Researcher: The site on this target is an awkward mix. Arginines and a lysine give it strong positive charge, while aromatic rings, prolines and a leucine offer greasy patches beside them. A binder has to answer the charge without leaving the greasy parts uncovered. The target is a C-type lectin domain-containing protein from Galliformes, and the starting binder is a small helical protein.
Target sequence: MQPSLILVLTLLCMASALHPAPWQTVEVTVGTEEGSKQHFAVVKSPRTYQRAQSYCQDVYKGHLASVHSTATNEQLRKLAATYTYFSLWIGAVTTCKNGSWKTSWEDLSPWNYANWAAGQPCRLFTTCTVLSPRDGLWRSRICFQLRPFICQY
Starting binder sequence: NKEEKIEVLDEIAKEFGKNYDADEEIFEFIYDFFMELIEDNDELSDENADKLIEKFADRAKKNGLSDESRKAAVELFKAMLKKLIKRLQ

A model of the two together, with the target as the first chain:
Amino acid sequence: MQPSLILVLTLLCMASALHPAPWQTVEVTVGTEEGSKQHFAVVKSPRTYQRAQSYCQDVYKGHLASVHSTATNEQLRKLAATYTYFSLWIGAVTTCKNGSWKTSWEDLSPWNYANWAAGQPCRLFTTCTVLSPRDGLWRSRICFQLRPFICQY
Amino acid sequence: NKEEKIEVLDEIAKEFGKNYDADEEIFEFIYDFFMELIEDNDELSDENADKLIEKFADRAKKNGLSDESRKAAVELFKAMLKKLIKRLQ
């Protein structure tokens, strides 16, 4: 598995030499309410949640995106909508901990914003979170599904 | 190749999303099934279409969709599959 990822990254670098920019990645810088800047990349090549997180770590030295404001959510929705119609992994996981269900960010940032669709998140088992480019709302999905995703770095 | 099939699927989904008032969950269920077909290299052809539609209908029944949602999902899947096959020719 690790050798295959290294080969894919090597081939992507070679493909970049044949194209002006990465064909499946778009980077955007987003200002936060605190004035800091964050960089995001939409990756169209679908992966399971865990493989998407590993990709963000290995390629961008980052993680699946955390979202902390309506403004950032809308910017990511609009960015993703230019590249895919389907919902994308973001870095939130819902787990049962000490008898209660909690959702948390992969980057361990504060859980201070959510944009859940009605009846979400699912609290029956561990689920991963997608952001829909159609409505910007978040929904629970089975973590083994193959989906495009958003890295933050 | 798989990337081409995914790109065509995205285009078709965008087109149907403009013209159908389909529930988000139905589109997402159809997407997951198409991704399984693409990853398994299932044949996307007119000859195989009826088999794929039957397989999809069985999956929708087993996943506990309401009868209304299941009928809508099968109709939408059938239409999207037909267009996908045509575009991949």
């Amino acid at each position: 598995m690790q050798p295959s990822l290294i080969l894919v990254l090597t081939l992507l670098c070679m493909a970049s030499a044949l194209h002006p920019a990465p064909w499946q990645t778009v980077e955007v810088t987003v200002g936060t309410e605190e004035g800091s800047k964050q960089h995001f990349a939409v990756v169209k090549s679908p992966r399971t949640y865990q493989r998407a997180q590993s990709y963000c770590q290995d390629v961008y030295k980052g993680h699946l995106a955390s979202v902390h404001s309506t403004a950032t959510n809308e910017q990511l929705r609009k960015l993703a909508a230019t590249y895919t119609y389907f919902s994308l992994w973001i870095g939130a996981v819902t787990t049962c901990k000490n008898g209660s269900w909690k959702t948390s960010w992969e980057d361990l940032s504060p859980w201070n914003y959510a944009n859940w669709a009605a009846g979400q998140p699912c609290r029956l088992f561990t689920t991963c979170t997608v952001l829909s480019p159609r409505d910007g709302l978040w929904r629970s999905r089975i973590c083994f599904q193959l989906r495009p995703f958003i890295c933050q770095y | 190749n798989k990337e081409e099939k995914i790109e065509v699927l995205d285009e078709i989904a965008k087109e149907f999303g403009k013209n159908y008032d389909a529930d988000e969950e139905i589109f997402e269920f159809i997407y997951d099934f198409f991704m399984e077909l693409i990853e398994d290299n299932d044949e996307l052809s007119d000859e195989n279409a009826d088999k794929l539609i039957e397989k999809f209908a069985d999956r929708a029944k087993k996943n506990g969709l309401s009868d209304e949602s299941r009928k809508a999902a099968v109709e939408l899947f059938k239409a999207m599959l037909k267009k996908l096959i045509k575009r991949l020719q």
How does the starting binder meet that surface?

Modeller: With two helices. On helix 1, binder Glu7 pairs with target Lys44, Ile6 covers Pro46, and Leu9 and Ala13 rest on Phe86. On helix 2, binder Glu24, Glu25, Glu28 and Asp32 face target Arg134, Arg139, Arg141 and Arg147, while Tyr31 and Met35 cover greasier ground around Phe86, Pro46 and Leu146. All of this, structures and outcomes alike, comes from a prediction model, and no experiment has checked it.

Researcher: Take the start as the current lead. The first variant changes glutamate 3 to lysine, near the beginning of helix 1. What is at stake?

Modeller: Glu3 hydrogen-bonds to target Gln24. The substitution is computed to be strongly unfavorable, so the lead stays. The model no longer places the binder with confidence, which leaves no new contacts to read. Bringing positive charge to a basic site is probably unhelpful, but the loss of one hydrogen bond doesn't explain so large a drop.

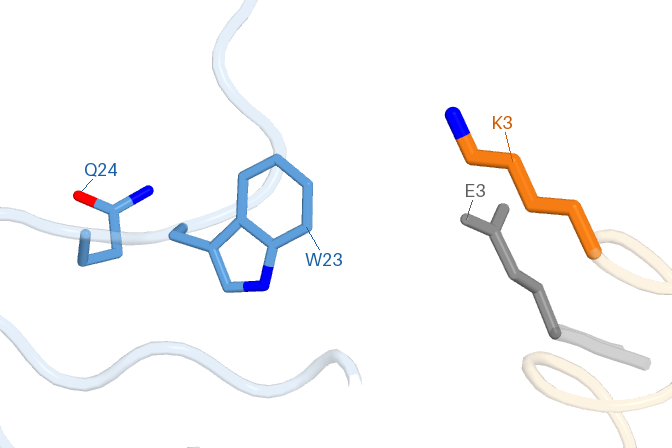
Glutamate 3 to lysine, with the old side chain in gray, the new one in orange and target Trp23 and Gln24 in blue. These views use one predicted model apiece and draw its polar contacts as dashes; some don't hold up in repeat predictions, and the text doesn't count them.

Researcher: Next, glutamate 28 to glycine, in the middle of helix 2.

Modeller: Glu28 hydrogen-bonds to target Ser87 and forms salt bridges with Arg134, Arg141 and Arg147. Taking its side chain away brings a large predicted loss, and the lead is kept. The binding pose becomes unreliable. The likely reason is that glycine has no charge to offer the arginines.

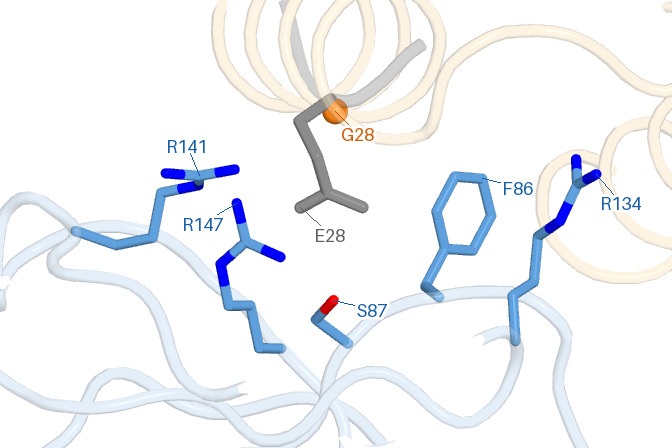
Glutamate 28 to glycine, near target Ser87, Arg134, Arg141 and Arg147.

Researcher: Now a variant with two substitutions on helix 1: glutamate 7 to asparagine and glycine 17 to serine.

Modeller: Glu7 makes the salt bridge with target Lys44, and Gly17 only grazes Tyr85. Together the changes are predicted to be tolerated, level with the current lead, which is not replaced. Asn7 keeps a hydrogen bond to Lys44, and Ser17 now rests against Tyr85. Asparagine is polar but uncharged, so a hydrogen bond may partly stand in for the lost charge pairing.

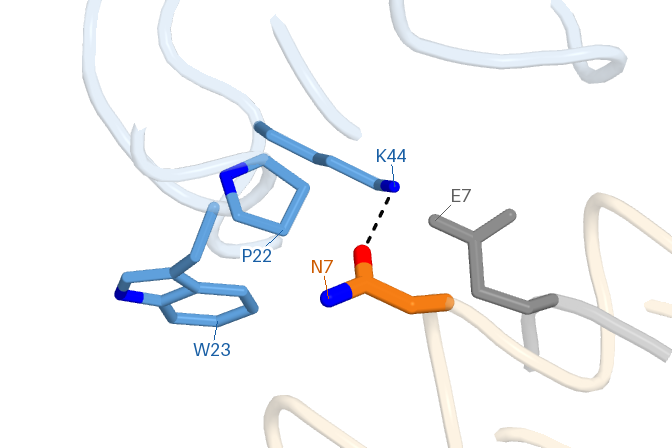
Glutamate 7 to asparagine, near target Lys44.

Researcher: Aspartate 32 to histidine, further along helix 2?

Modeller: Asp32 hydrogen-bonds to target Gln145 and forms a salt bridge with Arg147. By the score, the histidine variant is far inferior, and the lead stands. No dependable arrangement of the complex emerges. Histidine cannot supply the negative charge that Arg147 pairs with, which probably matters here.

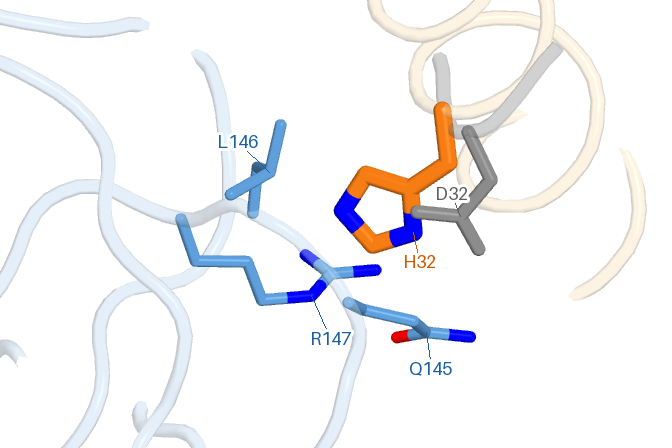
Aspartate 32 to histidine, laid onto the earlier design's pose, near target Gln145 and Arg147.

Researcher: Back to position 28, with glutamate 28 to serine. Serine is at least polar.

Modeller: The contacts at stake are the same: Ser87 and the arginines at 134, 141 and 147. Predicted affinity is much lower, and the lead doesn't change. Again the model cannot settle on a placement. Polarity alone is apparently not enough; serine is small and carries no charge.

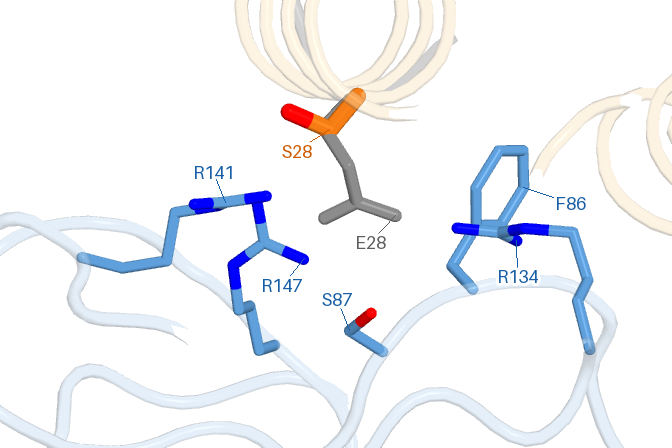
Glutamate 28 to serine, laid onto the earlier design's pose, near target Ser87, Arg134, Arg141 and Arg147.

Researcher: Then a pair of substitutions on helix 2: glutamate 25 to leucine and glutamate 28 to arginine.

Modeller: Glu25 forms salt bridges with target Arg139 and Arg141, and Glu28 has the contacts already described. The pair is predicted to be severely damaging, so the lead carries on unchanged. The pose is lost, and the two effects cannot be separated. Removing one negative charge and reversing another beside arginines would be expected to cause repulsion.

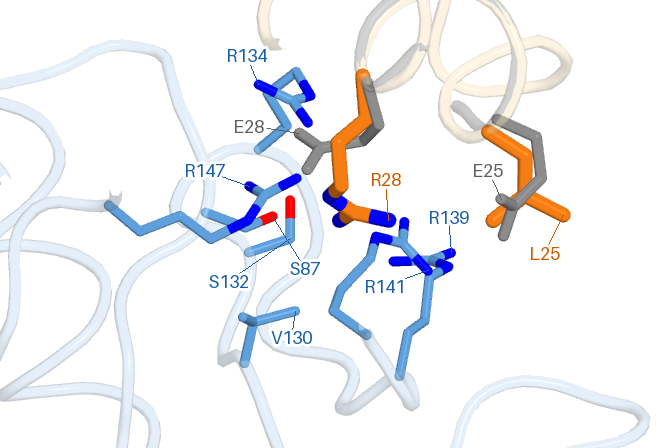
Glutamate 25 to leucine and glutamate 28 to arginine, laid onto the earlier design's pose, near target Arg134, Arg139, Arg141 and Arg147.

Researcher: What about glutamate 28 to valine together with glutamate 39 to glutamine?

Modeller: Glu28 faces Ser87 and the arginines, while Glu39 rests on target Leu146. This variant also shows a large predicted loss, and the lead remains. Nothing can be read from its uncertain pose. Valine is greasy where the arginines want charge, a plausible cause, though the change at 39 may contribute.

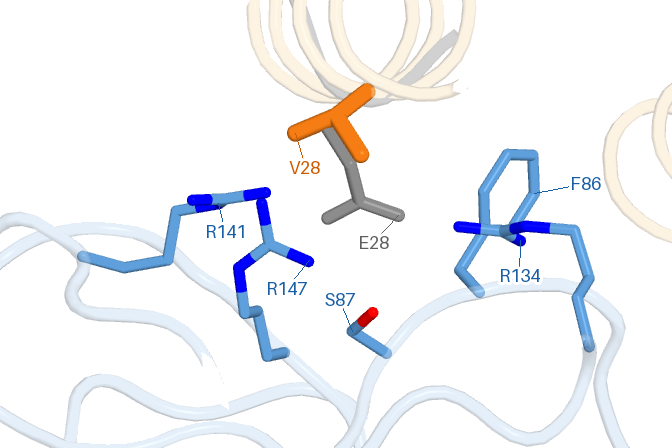
Glutamate 28 to valine, laid onto the earlier design's pose, near target Ser87, Arg134, Arg141 and Arg147.

Researcher: The next variant spans both helices: alanine 13 to serine and aspartate 32 to tyrosine.

Modeller: Ala13 sits against target Tyr85 and Phe86; Asp32 holds Gln145 and Arg147. The combination is computed to be far less favorable than the lead, which is retained. The model gives no trustworthy interface. Losing the negative charge opposite Arg147 is a likely part of it, but the serine's share is unknown.

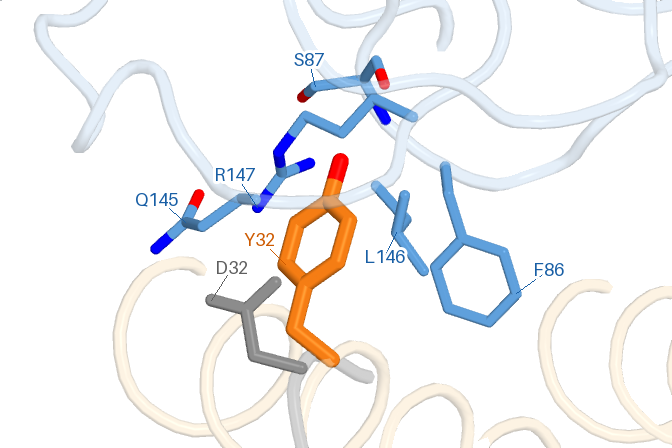
Aspartate 32 to tyrosine, laid onto the earlier design's pose, near target Gln145, Leu146 and Arg147.

Researcher: Now glutamate 3 to isoleucine with glutamate 24 to alanine.

Modeller: Glu3 has its hydrogen bond to target Gln24. Glu24 hydrogen-bonds to Ser132 and pairs with Arg134 and Arg139, though it also lies near Asp135, a like charge. The variant shows a clear predicted loss, and the lead stays. Ile3 finds no steady partner, and Ala24 merely rests on Arg134 and Asp135. Elsewhere, Glu25 loses its salt bridge with Arg141 while Asp32 gains one. Alanine's small, uncharged side chain probably gives too little back, but the two substitutions are not separated.

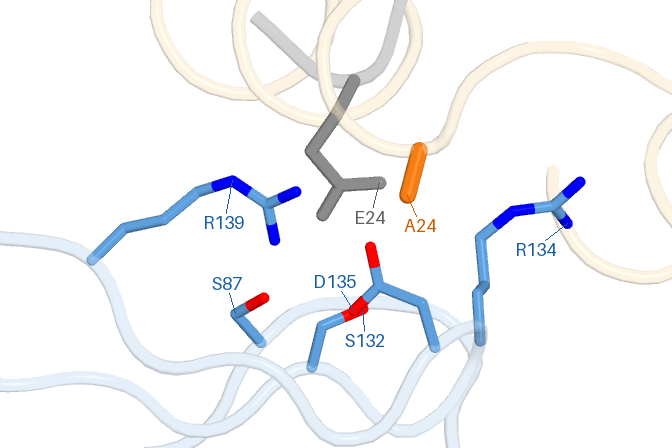
Glutamate 24 to alanine, near target Ser132, Arg134, Asp135 and Arg139.

Researcher: Alanine 13 to glycine, on its own?

Modeller: Ala13 sits against target Tyr85 and Phe86. The substitution is predicted to be highly advantageous, and this variant becomes the current lead. Gly13 itself now hardly meets those rings. Its neighbors gain instead: Lys14 reaches Thr84, Lys18 reaches Tyr85 and Phe27 reaches Phe86. Some polar contacts go, including the salt bridges from Glu24 to Arg139 and from Glu28 to Arg134. The smaller residue may leave room for the neighbors to settle, although glycine usually makes a helix less stable.

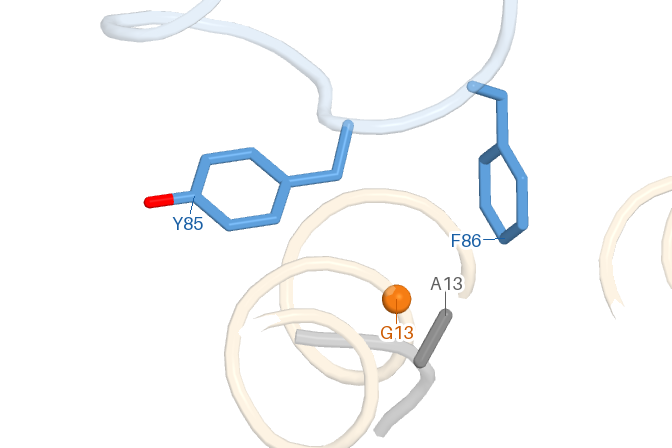
Alanine 13 to glycine, near target Tyr85 and Phe86.

Researcher: On that new lead, alanine 22 to isoleucine and methionine 35 to valine.

Modeller: Ala22, in the loop between the helices, barely meets target Arg134. Met35, on helix 2, covers Pro46 and Leu146. The pair is superior by the score, and it is carried forward as the lead. The backbone at Ile22 now hydrogen-bonds to Arg134, and Val35 still covers Pro46 and Leu146. Nearby, Tyr31 gains contact with Pro148. Valine is smaller than methionine but still greasy, which suits that patch; how much each change contributes is unknown.

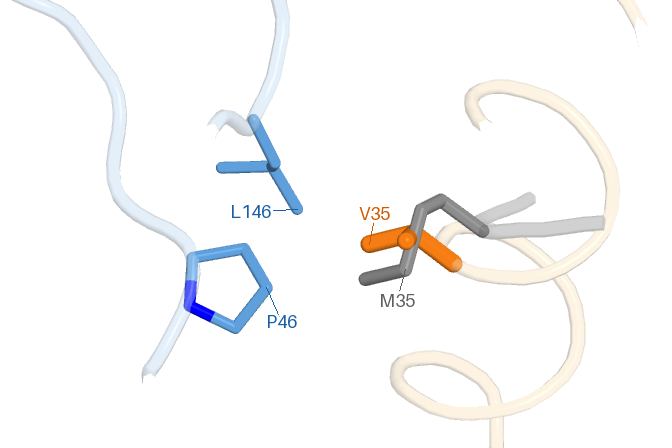
Methionine 35 to valine, near target Pro46 and Leu146.

Researcher: Position 28 again, in this lead: glutamate 28 to methionine.

Modeller: Here Glu28 hydrogen-bonds to the backbone of target Ser87, rests on Ser87 and Arg147, and keeps a salt bridge with Arg147. Methionine is computed to be very unfavorable, so the lead is untouched. The predicted complex loses its definition. Methionine is similar in length to glutamate, so the missing charge is the likelier culprit.

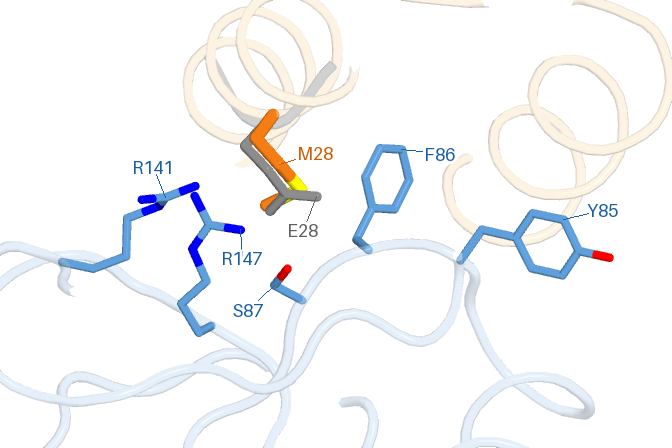
Glutamate 28 to methionine, laid onto the earlier design's pose, near target Ser87, Arg141 and Arg147.

Researcher: Then aspartate 10 to arginine with glutamate 24 to leucine.

Modeller: Asp10, on helix 1, hydrogen-bonds to target Thr84. Glu24 hydrogen-bonds to Ser87 and Ser132 and pairs with Arg134. Predicted affinity falls steeply, and the lead holds its place. There is no firm pose to inspect. The variant swaps two negative charges for a positive one and a greasy side chain on a basic site, a poor exchange on paper, but the blame cannot be divided.

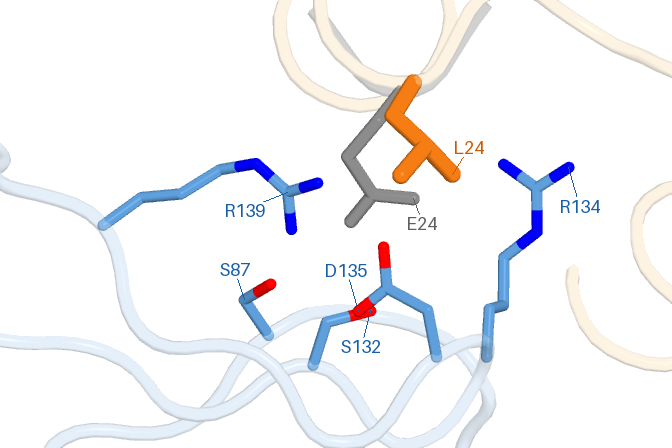
Glutamate 24 to leucine, laid onto the earlier design's pose, near target Ser87, Ser132, Arg134 and Arg139.

Researcher: And lysine 14 to leucine with glycine 17 to leucine, on helix 1?

Modeller: Lys14 hydrogen-bonds to the backbone of target Thr82 and lies along Tyr83, Thr84 and Tyr85. Gly17 only grazes Tyr85 and Arg134. The two together are predicted to be highly damaging; the lead is kept. The model cannot place this binder reliably. Leucine can't make Lys14's hydrogen bond, and bulk at 17 may also intrude, but the variant doesn't tell these apart.

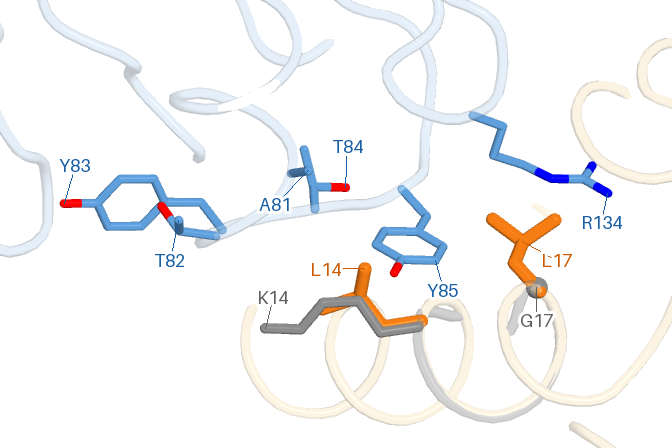
Lysine 14 to leucine and glycine 17 to leucine, laid onto the earlier design's pose, near target Thr82, Tyr83, Thr84 and Tyr85.

Researcher: Would an aromatic serve at 28? Glutamate 28 to tyrosine.

Modeller: The glutamate's links to Ser87 and Arg147 are what is being traded. Tyrosine proves far inferior by the score, and the lead survives. Its placement is not credible enough to interpret. Tyrosine is polar at its tip but bulky and uncharged, which seems a poor match for this arginine-rich spot.

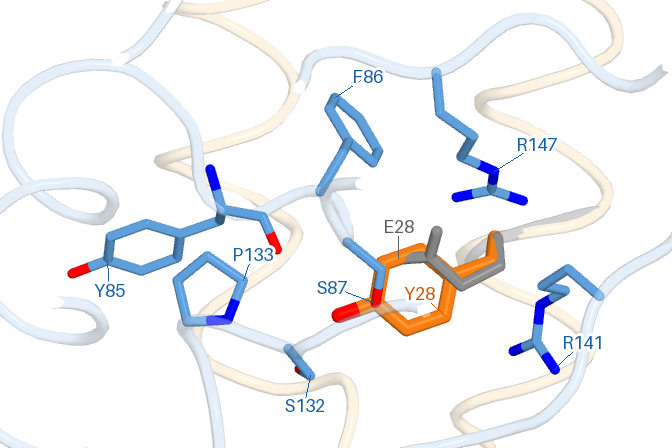
Glutamate 28 to tyrosine, laid onto the earlier design's pose, near target Ser87, Arg141 and Arg147.

Researcher: Lysine 14 to glutamate, then, by itself.

Modeller: That puts at risk the hydrogen bond to the backbone of Thr82 and the contacts along Tyr83, Thr84 and Tyr85. There is a large predicted loss, and the lead stays as it is. The interface cannot be resolved with any confidence. Glutamate is shorter than lysine and opposite in charge, so it probably cannot replace those contacts.

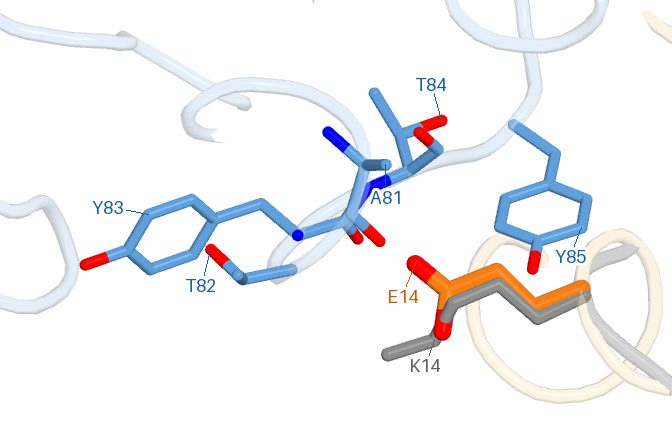
Lysine 14 to glutamate, laid onto the earlier design's pose, near target Thr82, Tyr83, Thr84 and Tyr85.

Researcher: Next, two glutamates shortened: glutamate 7 to aspartate and glutamate 28 to aspartate.

Modeller: In this lead Glu7 hardly meets target Lys44, and Glu28 holds Ser87 and Arg147. The pair is computed to be favorable, a plain gain, and it becomes the current lead. Asp7 forms a salt bridge with Lys44, joined by one from Asp10. Asp28 pairs with Arg141 as well as Arg147 and hydrogen-bonds to Ser87. Aspartate keeps the negative charge on a shorter side chain, which appears to suit these spots, though the credit is shared.

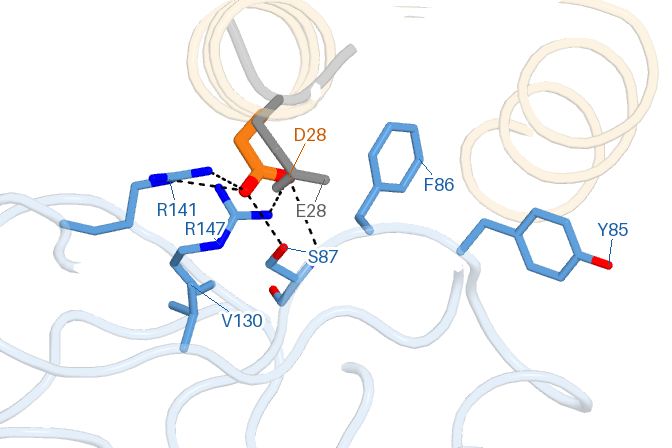
Glutamate 28 to aspartate, near target Ser87, Arg141 and Arg147.

Researcher: Glutamate 24 to phenylalanine, on that lead?

Modeller: Glu24 hydrogen-bonds to target Ser132 and pairs with Arg134, still close to the like charge of Asp135. The substitution is roughly neutral by prediction, so the lead is not replaced. Phe24 covers Ser132, Arg134, Asp135 and Arg139, and its backbone hydrogen-bonds to Arg141. Broad aromatic contact may make up for the lost charge pairing.

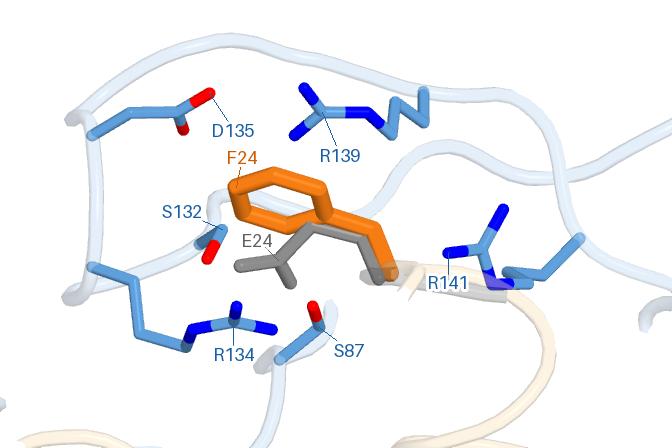
Glutamate 24 to phenylalanine, near target Ser132, Arg134, Asp135 and Arg139.

Researcher: Which design comes out best overall?

Modeller: The one carrying aspartate at 7 and 28, glycine at 13, isoleucine at 22 and valine at 35. It is predicted to be far superior to the start, with a confident interface.
Best design sequence: NKEEKIDVLDEIGKEFGKNYDIDEEIFDFIYDFFVELIEDNDELSDENADKLIEKFADRAKKNGLSDESRKAAVELFKAMLKKLIKRLQ

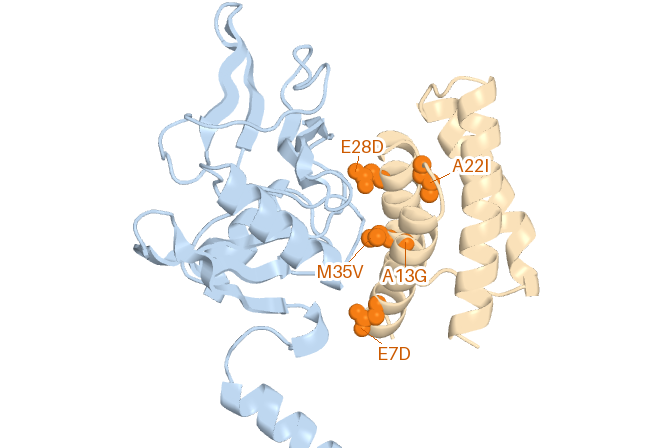
The whole final complex, with the target in pale blue, the binder in pale orange and the side chains that differ from the start as orange spheres.

Researcher: What, then, does this target want from a binder?

Modeller: Above all, the predictions favor negative charge on helix 2 facing the arginines. Position 28 is the clearest case: only glutamate and aspartate hold up there, while small, greasy, aromatic and positive replacements all fail, some of them alongside other changes. Position 32 also favors aspartate, opposite Arg147 and Gln145. Position 24 is more forgiving, since phenylalanine matches glutamate, whereas alanine and leucine appear only in losing pairs.

On helix 1, position 14 favors lysine, which reaches the Thr82 backbone and lies along Tyr83, Thr84 and Tyr85. Position 7 suits a polar or acidic partner for Lys44, with aspartate part of a winning pair. Position 13 favors glycine, which lets its neighbors meet the aromatic rings. Position 35 wants a modest greasy side chain against Pro46 and Leu146; valine serves, though its gain is shared with isoleucine 22.

What the predictions advise against is positive charge at position 3, and probably at 10 and 28, where arginine was tried only in pairs. They also disfavor giving up the acids at 28 and 32 for greasy or aromatic bulk. Whether any of these designs binds in reality remains unknown.